# Fitting an Antibody to a Greasy Patch Ringed with Charge

Acyl carrier proteins are small helical proteins that carry growing acyl chains during fatty acid and polyketide synthesis. The target here is an acyl carrier protein from Micromonosporaceae, possibly one domain of a longer chain. Its surface poses a mixed problem: leucines and alanines that favor greasy contact lie beside acids that favor positive charge or hydrogen bonds, with a few arginines among them. A binder has to satisfy both kinds of chemistry at once.

Target sequence: MSTDELLALIAAGIADVTGRPAPALTVDADLAALGLDSLQALELVAWAEERLRVRVPDEELATIRSIGDLSGVLAARLPAGTP

The binder is an antibody Fv, a heavy variable domain (VH) paired with a light one (VL). Residues are numbered sequentially along each chain.

Starting template: VH: QVQLPESGPRLVKPSETLSLTCSVSGESISSSNKIWTWIRQHPGKGLEWIGNILSGGRAIYSPSLKTRLTISIDTSKNQFYLRLNSATAADTAVYYCARMIRVEIDGSLRLHGMDVWGQGTTVTVSS VL: DIVMTQSPLSLPVTPGEPASISCRSSQSFVKSDGNSHVDWYLQKPGQSPQLLIYLASNRASGVPDRFSGSGSGTYFTLKISRVEAEDVGVYYCMQLGIALITFGQGTKVEIK

The predicted pose of the binder on its target:
Amino acid sequence: MSTDELLALIAAGIADVTGRPAPALTVDADLAALGLDSLQALELVAWAEERLRVRVPDEELATIRSIGDLSGVLAARLPAGTP
Amino acid sequence: QVQLPESGPRLVKPSETLSLTCSVSGESISSSNKIWTWIRQHPGKGLEWIGNILSGGRAIYSPSLKTRLTISIDTSKNQFYLRLNSATAADTAVYYCARMIRVEIDGSLRLHGMDVWGQGTTVTVSS
Amino acid sequence: DIVMTQSPLSLPVTPGEPASISCRSSQSFVKSDGNSHVDWYLQKPGQSPQLLIYLASNRASGVPDRFSGSGSGTYFTLKISRVEAEDVGVYYCMQLGIALITFGQGTKVEIK
Repeated sequence: MSTDELLALIAAGIADVTGRPAPALTVDADLAALGLDSLQALELVAWAEERLRVRVPDEELATIRSIGDLSGVLAARLPAGTP
Repeated sequence: QVQLPESGPRLVKPSETLSLTCSVSGESISSSNKIWTWIRQHPGKGLEWIGNILSGGRAIYSPSLKTRLTISIDTSKNQFYLRLNSATAADTAVYYCARMIRVEIDGSLRLHGMDVWGQGTTVTVSS
Repeated sequence: DIVMTQSPLSLPVTPGEPASISCRSSQSFVKSDGNSHVDWYLQKPGQSPQLLIYLASNRASGVPDRFSGSGSGTYFTLKISRVEAEDVGVYYCMQLGIALITFGQGTKVEIK
């Protein structure tokens, strides 16, 4: 899965969790600046985990602040050979 | 009126699994604005958070308990559950379920505290 | 791990007088929404805890206006402007961090 595909997935998740269309995402955008509270951030992670069939370790959830942080922890759990 | 009665065995033998049910009445457990929570209180002690579960089934556990702990949800029964494996006397406590909600403040949904609590159920782990 | 430290742990009071309880967090967790996710709960003798204050300063429904909360960053205060006999019990602060919840040790308020 490419970085652009992963960002598109995350944008879809933000729309689902907030009920509003996501703005264009950049890797340095903070989830909080996009309007998500810490619970919505957890819901977004859970939404992405279900679709990617991965599990982010609970310890790493505290490290997620930006789109780049989220995409990074998800990408680390994807199978080798997936972009 | 939302109510969260806890239920399950009141006596558990050491090494067995402590299992509790929280039955949610007065609203749907699958509402996206809510988080379902387990808390316990050891005799004469303060409150200890056990874990949370989202309506979609994602659970977050207290680090001290996570190796023995499972929290699950059944939206068709409007219930969520606590399982604590390999019980010891140190797990003797009153167990509460609770609801966290978001409320609208200044046009934004903000996390409200645990506004509804169950009445608590005492679980004793003893041989 | 976030540690919430309450002070005092025991608070004998005379009805009609003010009371103040503090809660200090080992870490500042300031959200982009500008709110500190700190709550205050009261557990009256023999009862389940009840929410008093959420997001540091907002009174929960049905909570008398003699209760007020304040603070930001790592230091939070619950005040009771005039203590009444029904205010006895154990008061807990709680912080919601990212995904984790931590309670303070509790402050026992009792009539002296």

Every structure below is modelled, and every outcome is a computed change in binding, not a measured one. Whether any of these designs truly binds is unknown.

## CDR-H2 beside the target's acids

The first design made two VH edits, R to Q at position 58 and Y to R at position 61. R58 lay against the target's A46 and R55, formed salt bridges with E49 and D58, and hydrogen-bonded to the backbone of V56, despite the like charge of R55 nearby. Y61 only grazed D58. By the model, the design was much less likely to bind, and the template stayed as it was. Neither new side chain could be placed reliably. Losing the positive charge between two acids probably hurt, though the paired edits cannot be separated.

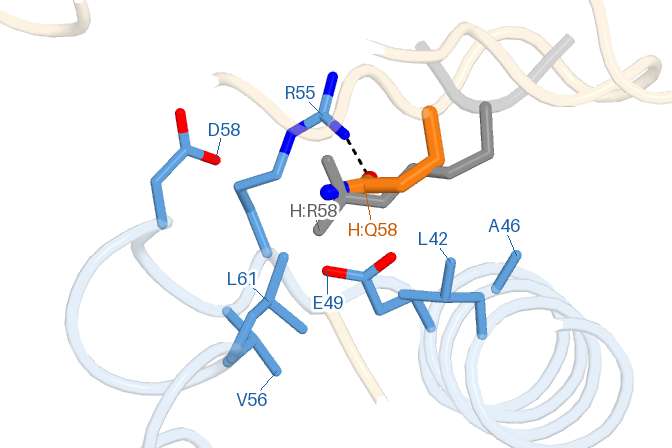
VH R to Q at position 58, old side chain gray and new one orange, with the target's A46, E49, R55, V56 and D58 among the residues in blue. Only one of the repeated predictions is pictured each time, with dashes for its possible hydrogen bonds; a bond that most other predictions lack is treated as absent in the text.

## CDR-H1, CDR-H3 and the light chain

The next design paired VH I to L at position 35 with VL I to M at position 98. I35, in CDR-H1, sat against the target's L39; I98, in CDR-L3, sat against A62. The calculation favored this design, and both edits were carried forward. L35 kept its contact with L39, while M98 now met A41, V45 and I64, and the backbone of VH A59 gained a hydrogen bond to R55. Methionine's long, flexible side chain may suit this greasy patch, but neither edit was isolated.

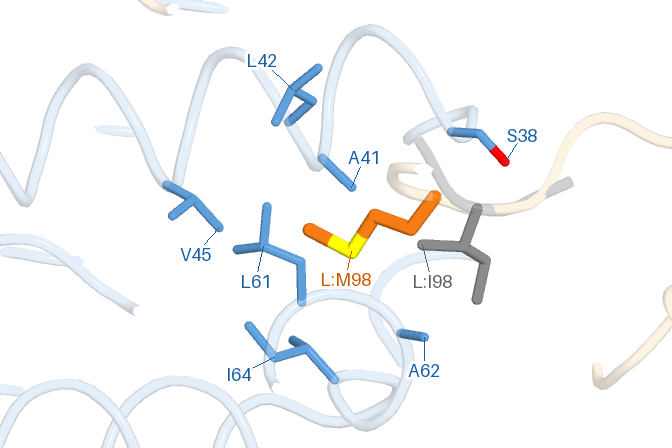
VL I to M at position 98, with the target's A41, V45, A62 and I64 among the residues drawn.

Two more VH edits followed: K to I at position 34 and L to S at position 109. K34 brushed the target's L39, and L109, in CDR-H3, brushed D37 and Q40. This design was more likely to bind, by the model, and became the template. The new contacts were just as light, I34 with L39 and S109 with D37, and VH R102 lost its salt bridge with E43. The contacts do not explain the gain; a better match of polarity at either position is only a possibility.

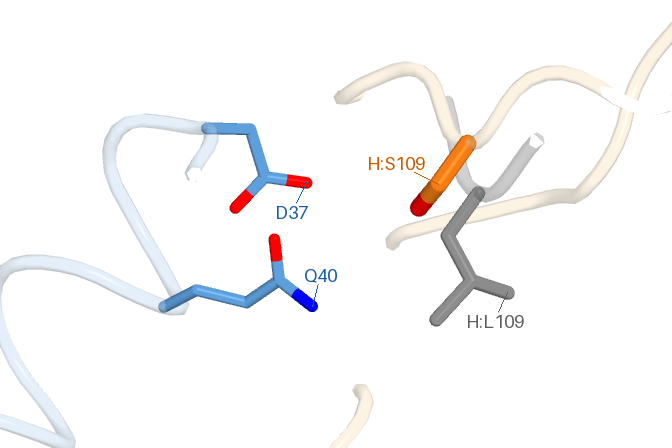
VH L to S at position 109, beside the target's D37 and Q40.

In CDR-L1, VL V38 had no lasting contact with the target. Changing V to L at position 38 left the prediction about where it was, so the template kept its valine. L38 found no lasting contact either, which fits the flat result.

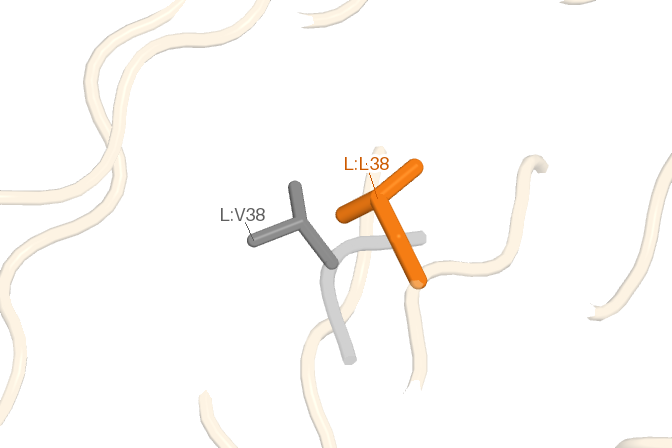
VL V to L at position 38, with no target residue close enough to be drawn.

## CDR-H2 and its neighbors

VH L54, in CDR-H2, rested on the target's L42 and E43. The next edit was L to G at position 54. It was strongly disfavored by the calculation, and the leucine was kept. The model gave no trustworthy placement for the glycine. With no side chain to offer, glycine cannot replace leucine's greasy contact, the likeliest reason for the drop.

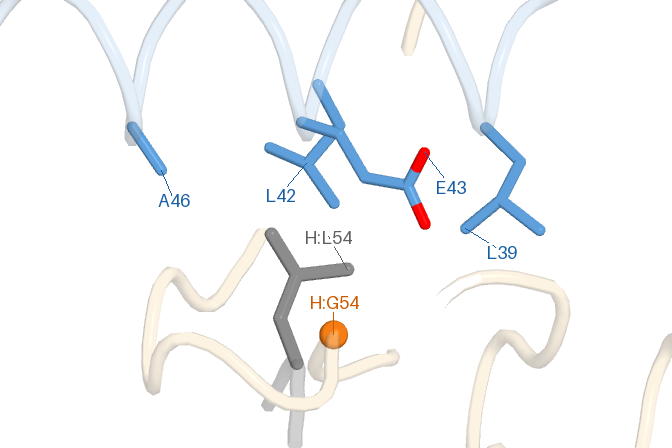
VH L to G at position 54, with the target's L39, L42, E43 and A46.

Another design combined VH S to K at position 32 with VH R to W at position 58. S32 skimmed the target's L39 and E43, while R58 still held its salt bridges with E49 and D58. The model rated this design far less likely to bind, and neither edit was kept. The whole binder settled differently: W58 lay among L31, A32, L36, D37, S38, A41 and R65, and K32 held no steady contact. Tryptophan cannot replace arginine's charge, which may be why the original arrangement was lost, though K32 came along with it.

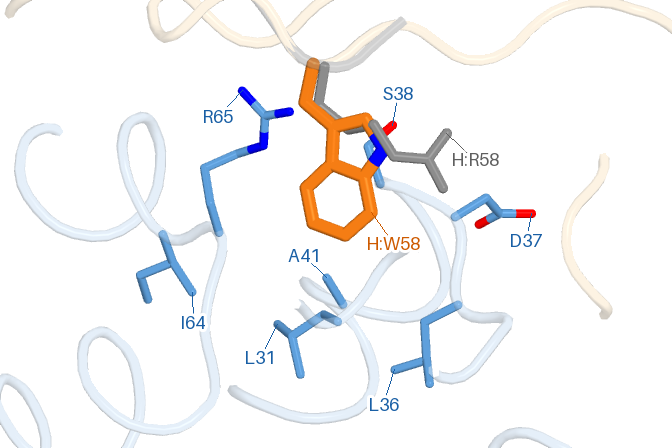
VH R to W at position 58, the old binder laid onto the new pose, with the target's L31, L36, D37, S38, A41, I64 and R65.

On the light chain, VL S32 lightly touched the target's A32 and A33. The edit was S to R at position 32. The calculation showed no real preference, and serine stayed. R32 did hydrogen-bond to the backbone of A62 and I64, while VL A99 moved from L61 to L42. The new bonds may simply have been offset by the cost of burying or ordering a large charged side chain.

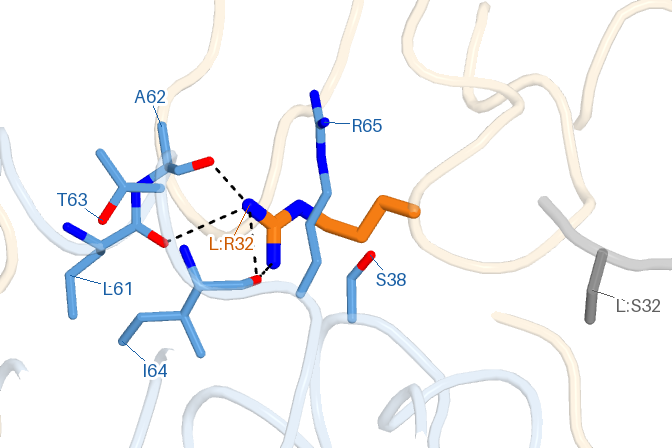
VL S to R at position 32, the old binder laid onto the new pose, with the target's A62, I64 and R65 among the residues drawn.

## CDR-H3 at D37, and back to the helix

VH R102, in CDR-H3, lay against the target's D37, L39 and Q40 and made a salt bridge with D37. The edit was R to S at position 102. This design was favored by the calculation, and S102 joined the template. The serine kept a hydrogen bond to D37 but gave up the salt bridge and the wider contact. Evidently that salt bridge was not essential to the prediction; a small polar residue may be enough beside this acid.

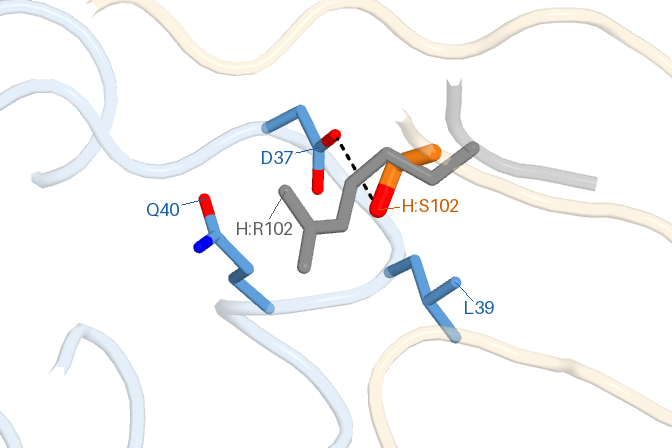
VH R to S at position 102, with the target's D37, L39 and Q40.

The pair VH R to Q at position 58 and Y to R at position 61 was then tried on the improved template. R58 had all its earlier contacts, and the backbone of Y61 now hydrogen-bonded to D58. Again the design was much less likely to bind, by the model, and the template was unchanged. Neither Q58 nor R61 had a dependable position. Loss of charge at position 58 remains the plausible cause, still not isolated from the second edit.

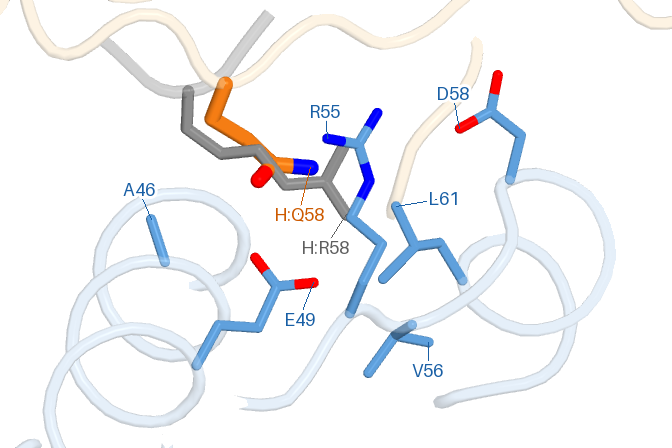
VH R to Q at position 58 on the later template, with the target's A46, E49, R55, V56 and D58 among the residues drawn.

VH R110, also in CDR-H3, barely reached the target's D37. The edit was R to K at position 110. The prediction hardly moved, so arginine remained. K110 made the same glancing contact, and because both side chains are positively charged, a small effect is unsurprising.

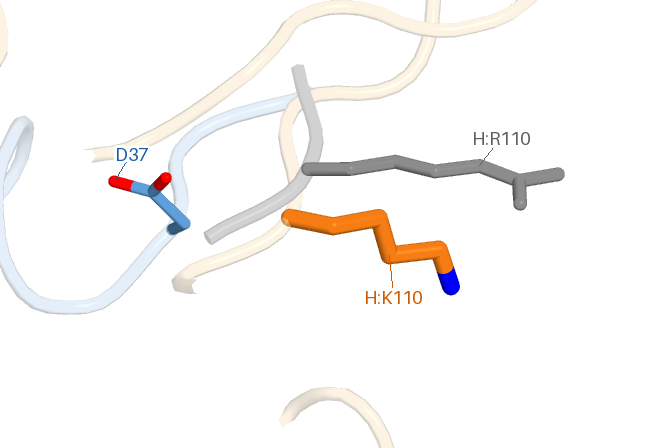
VH R to K at position 110, near the target's D37.

In CDR-H1, one design joined VH S to T at position 32 with VH N to G at position 33. S32 brushed the target's E43, and the backbone of N33 hydrogen-bonded to that same acid. By the model, binding was about as likely as before, and the template stood. Both contacts survived. Since the bond from position 33 comes from the backbone, it could persist without the asparagine side chain.

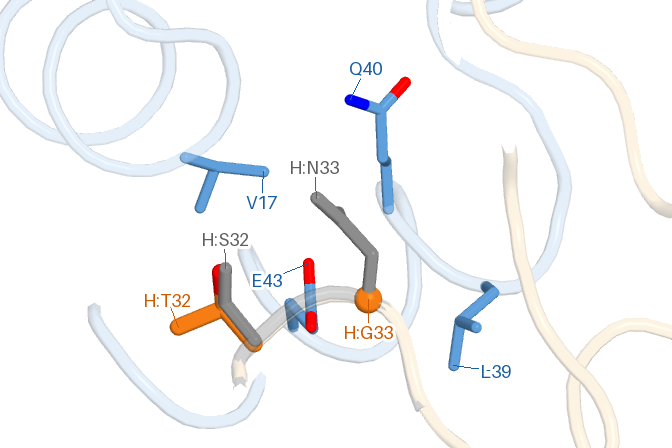
VH S to T at position 32 and N to G at position 33, with the target's V17, L39, Q40 and E43.

## The VH loops in combination

The next design combined VH L to F at position 54 with VH S to Q at position 102. L54 rested on the target's L42 and E43; S102 hydrogen-bonded to D37. The calculation disfavored the pair heavily, and both edits were dropped. Yet F54 kept its contacts and added A46, while Q102 kept its bond and added L39. Elsewhere VL M98 lost A41, L42 and I64. Two bulkier side chains may have disturbed the fit, but which one mattered is unknown.

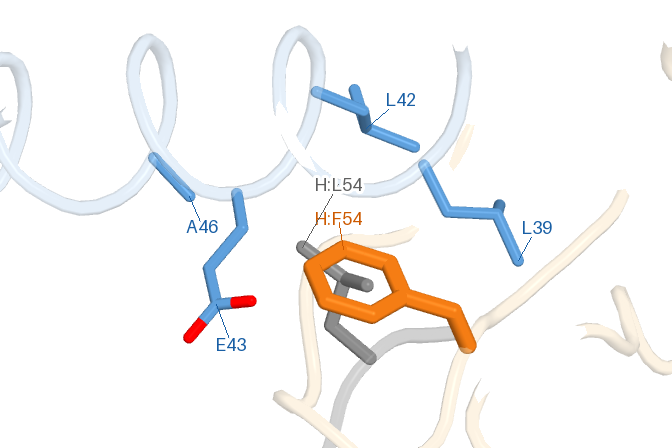
VH L to F at position 54, with the target's L39, L42, E43 and A46.

Then came VH N to R at position 33 with VH E to D at position 104. N33 still offered its backbone bond to the target's E43, and E104, in CDR-H3, held a salt bridge with R20. This design scored no clear change in predicted binding and was not adopted. R33 preserved the backbone bond, while D104 merely grazed R20. Aspartate's shorter side chain may explain the weaker contact, which evidently cost little in this pairing.

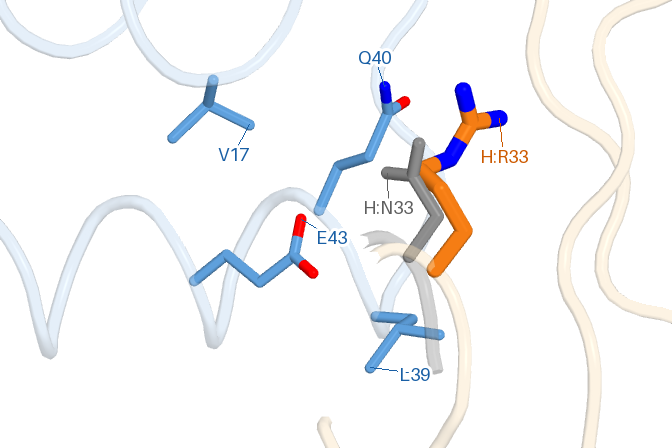
VH N to R at position 33, with the target's V17, L39, Q40 and E43.

VH R to W at position 58 was next tested alone. R58 still bridged the target's E49 and D58 and bonded to the backbone of V56. By the model, this design was far less likely to bind, and arginine stayed. The tryptophan had no reliable placement. With no companion edit to blame, the result supports a need for positive charge here.

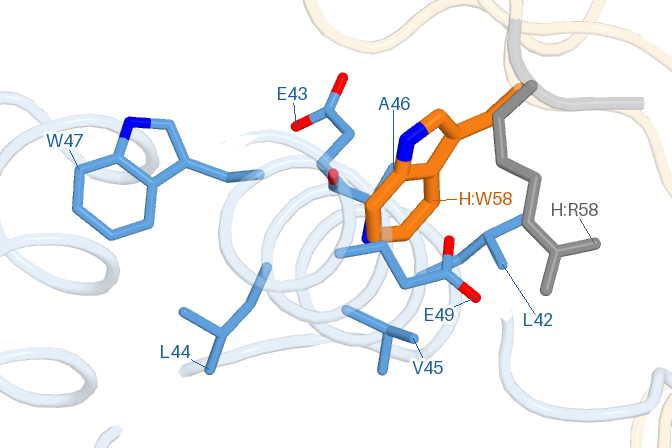
VH R to W at position 58, laid onto the earlier design's pose, with the target's L42, E43, A46 and E49 among the residues drawn.

## CDR-L1, CDR-H2 and CDR-H3

VL K31, in CDR-L1, had no steady contact with the target. The edit was K to W at position 31. The calculation favored it, and W31 entered the template. It lay against L31, A32, D37, S38, A41 and R65 and hydrogen-bonded to the backbone of L36. VL F29 gained S38 and A62, and VL S32 gained a bond to D30, outweighing in the prediction some losses, including a salt bridge from VH K66 to E59. A broad aromatic side chain probably suits this mixed patch.

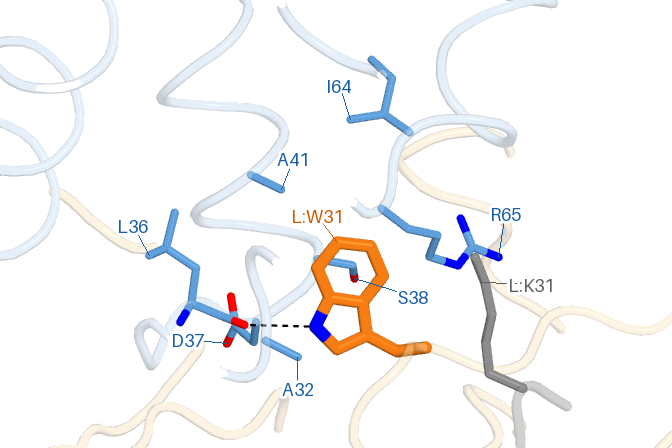
VL K to W at position 31, the old binder laid onto the new pose, with the target's A32, L36, D37, S38, A41, I64 and R65.

Another VH pair was L to P at position 54 and L to G at position 111. L54 still covered the target's L42 and E43, and L111, in CDR-H3, sat against L39. The design was strongly disfavored by the calculation, and both leucines were retained. P54 only skimmed A46, and G111 touched nothing steadily. VH R110 gained a salt bridge with D37, but VH E104 lost R20 and VH S109 lost D37. Lost greasy contact is the likely problem, with the two edits' shares unknown.

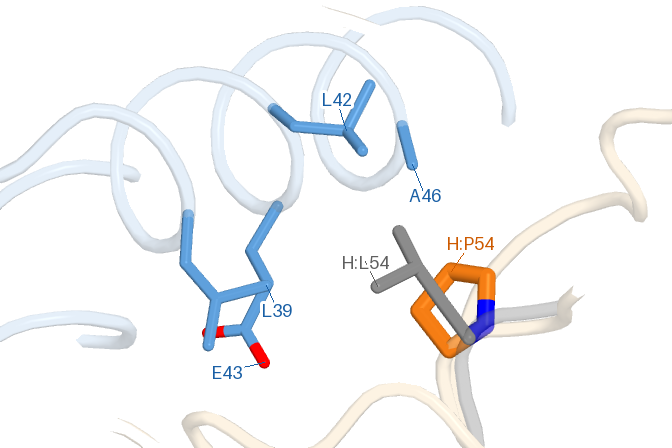
VH L to P at position 54, with the target's L39, L42, E43 and A46.

The following design brought back VH R to K at position 110, now with VL H to N at position 37. R110 grazed the target's D37; H37, in CDR-L1, lay against S38 and hydrogen-bonded to it. This design was more likely to bind, by the model, and both edits were adopted. K110 now offered a backbone hydrogen bond to D37, and N37 kept the bond to S38 without the broader contact. A smaller polar side chain may suffice at S38, but the gain belongs to the pair.

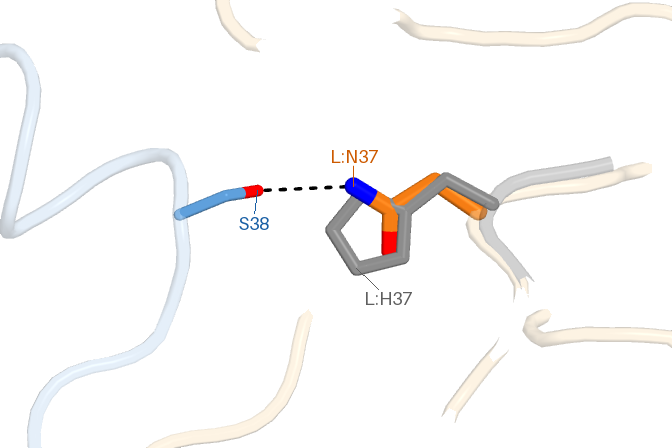
VL H to N at position 37, beside the target's S38.

That design was the overall best, and the model rates it far more likely to bind than the starting antibody.

Final design: VH: QVQLPESGPRLVKPSETLSLTCSVSGESISSSNILWTWIRQHPGKGLEWIGNILSGGRAIYSPSLKTRLTISIDTSKNQFYLRLNSATAADTAVYYCARMISVEIDGSSKLHGMDVWGQGTTVTVSS VL: DIVMTQSPLSLPVTPGEPASISCRSSQSFVWSDGNSNVDWYLQKPGQSPQLLIYLASNRASGVPDRFSGSGSGTYFTLKISRVEAEDVGVYYCMQLGMALITFGQGTKVEIK

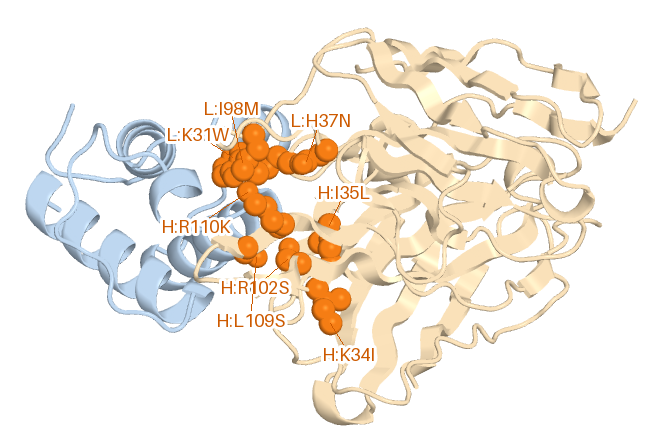
The whole final complex, target pale blue and binder pale orange, with side chains that differ from the start shown as orange spheres.

## What this target wants from a binder

The predictions favor a positive charge at VH 58, where arginine meets the target's E49 and D58. Tryptophan failed there in the model even alone, and glutamine failed twice alongside a second edit. They also favor leucine at VH 54, against L42 and E43. Glycine alone was heavily disfavored; phenylalanine and proline fared as badly, but only in company.

On the light chain, a large aromatic at VL 31 is favored over the patch from L31 to A41 and R65, the clearest single gain in CDR-L1. Methionine at VL 98 and leucine at VH 35 suit the greasy surface, though they were tested only together.

Near D37, small polar residues appear sufficient: serine at VH 102 was favored by itself, and serine at VH 109 alongside isoleucine at VH 34. Lysine at VH 110 was neutral alone and favored only with asparagine at VL 37. VH 33 looks tolerant, since its backbone supplies the bond to E43.

The predictions advise against removing the charge at VH 58 or the leucine at VH 54, and against assuming that more contacts, or more salt bridges, mean better binding.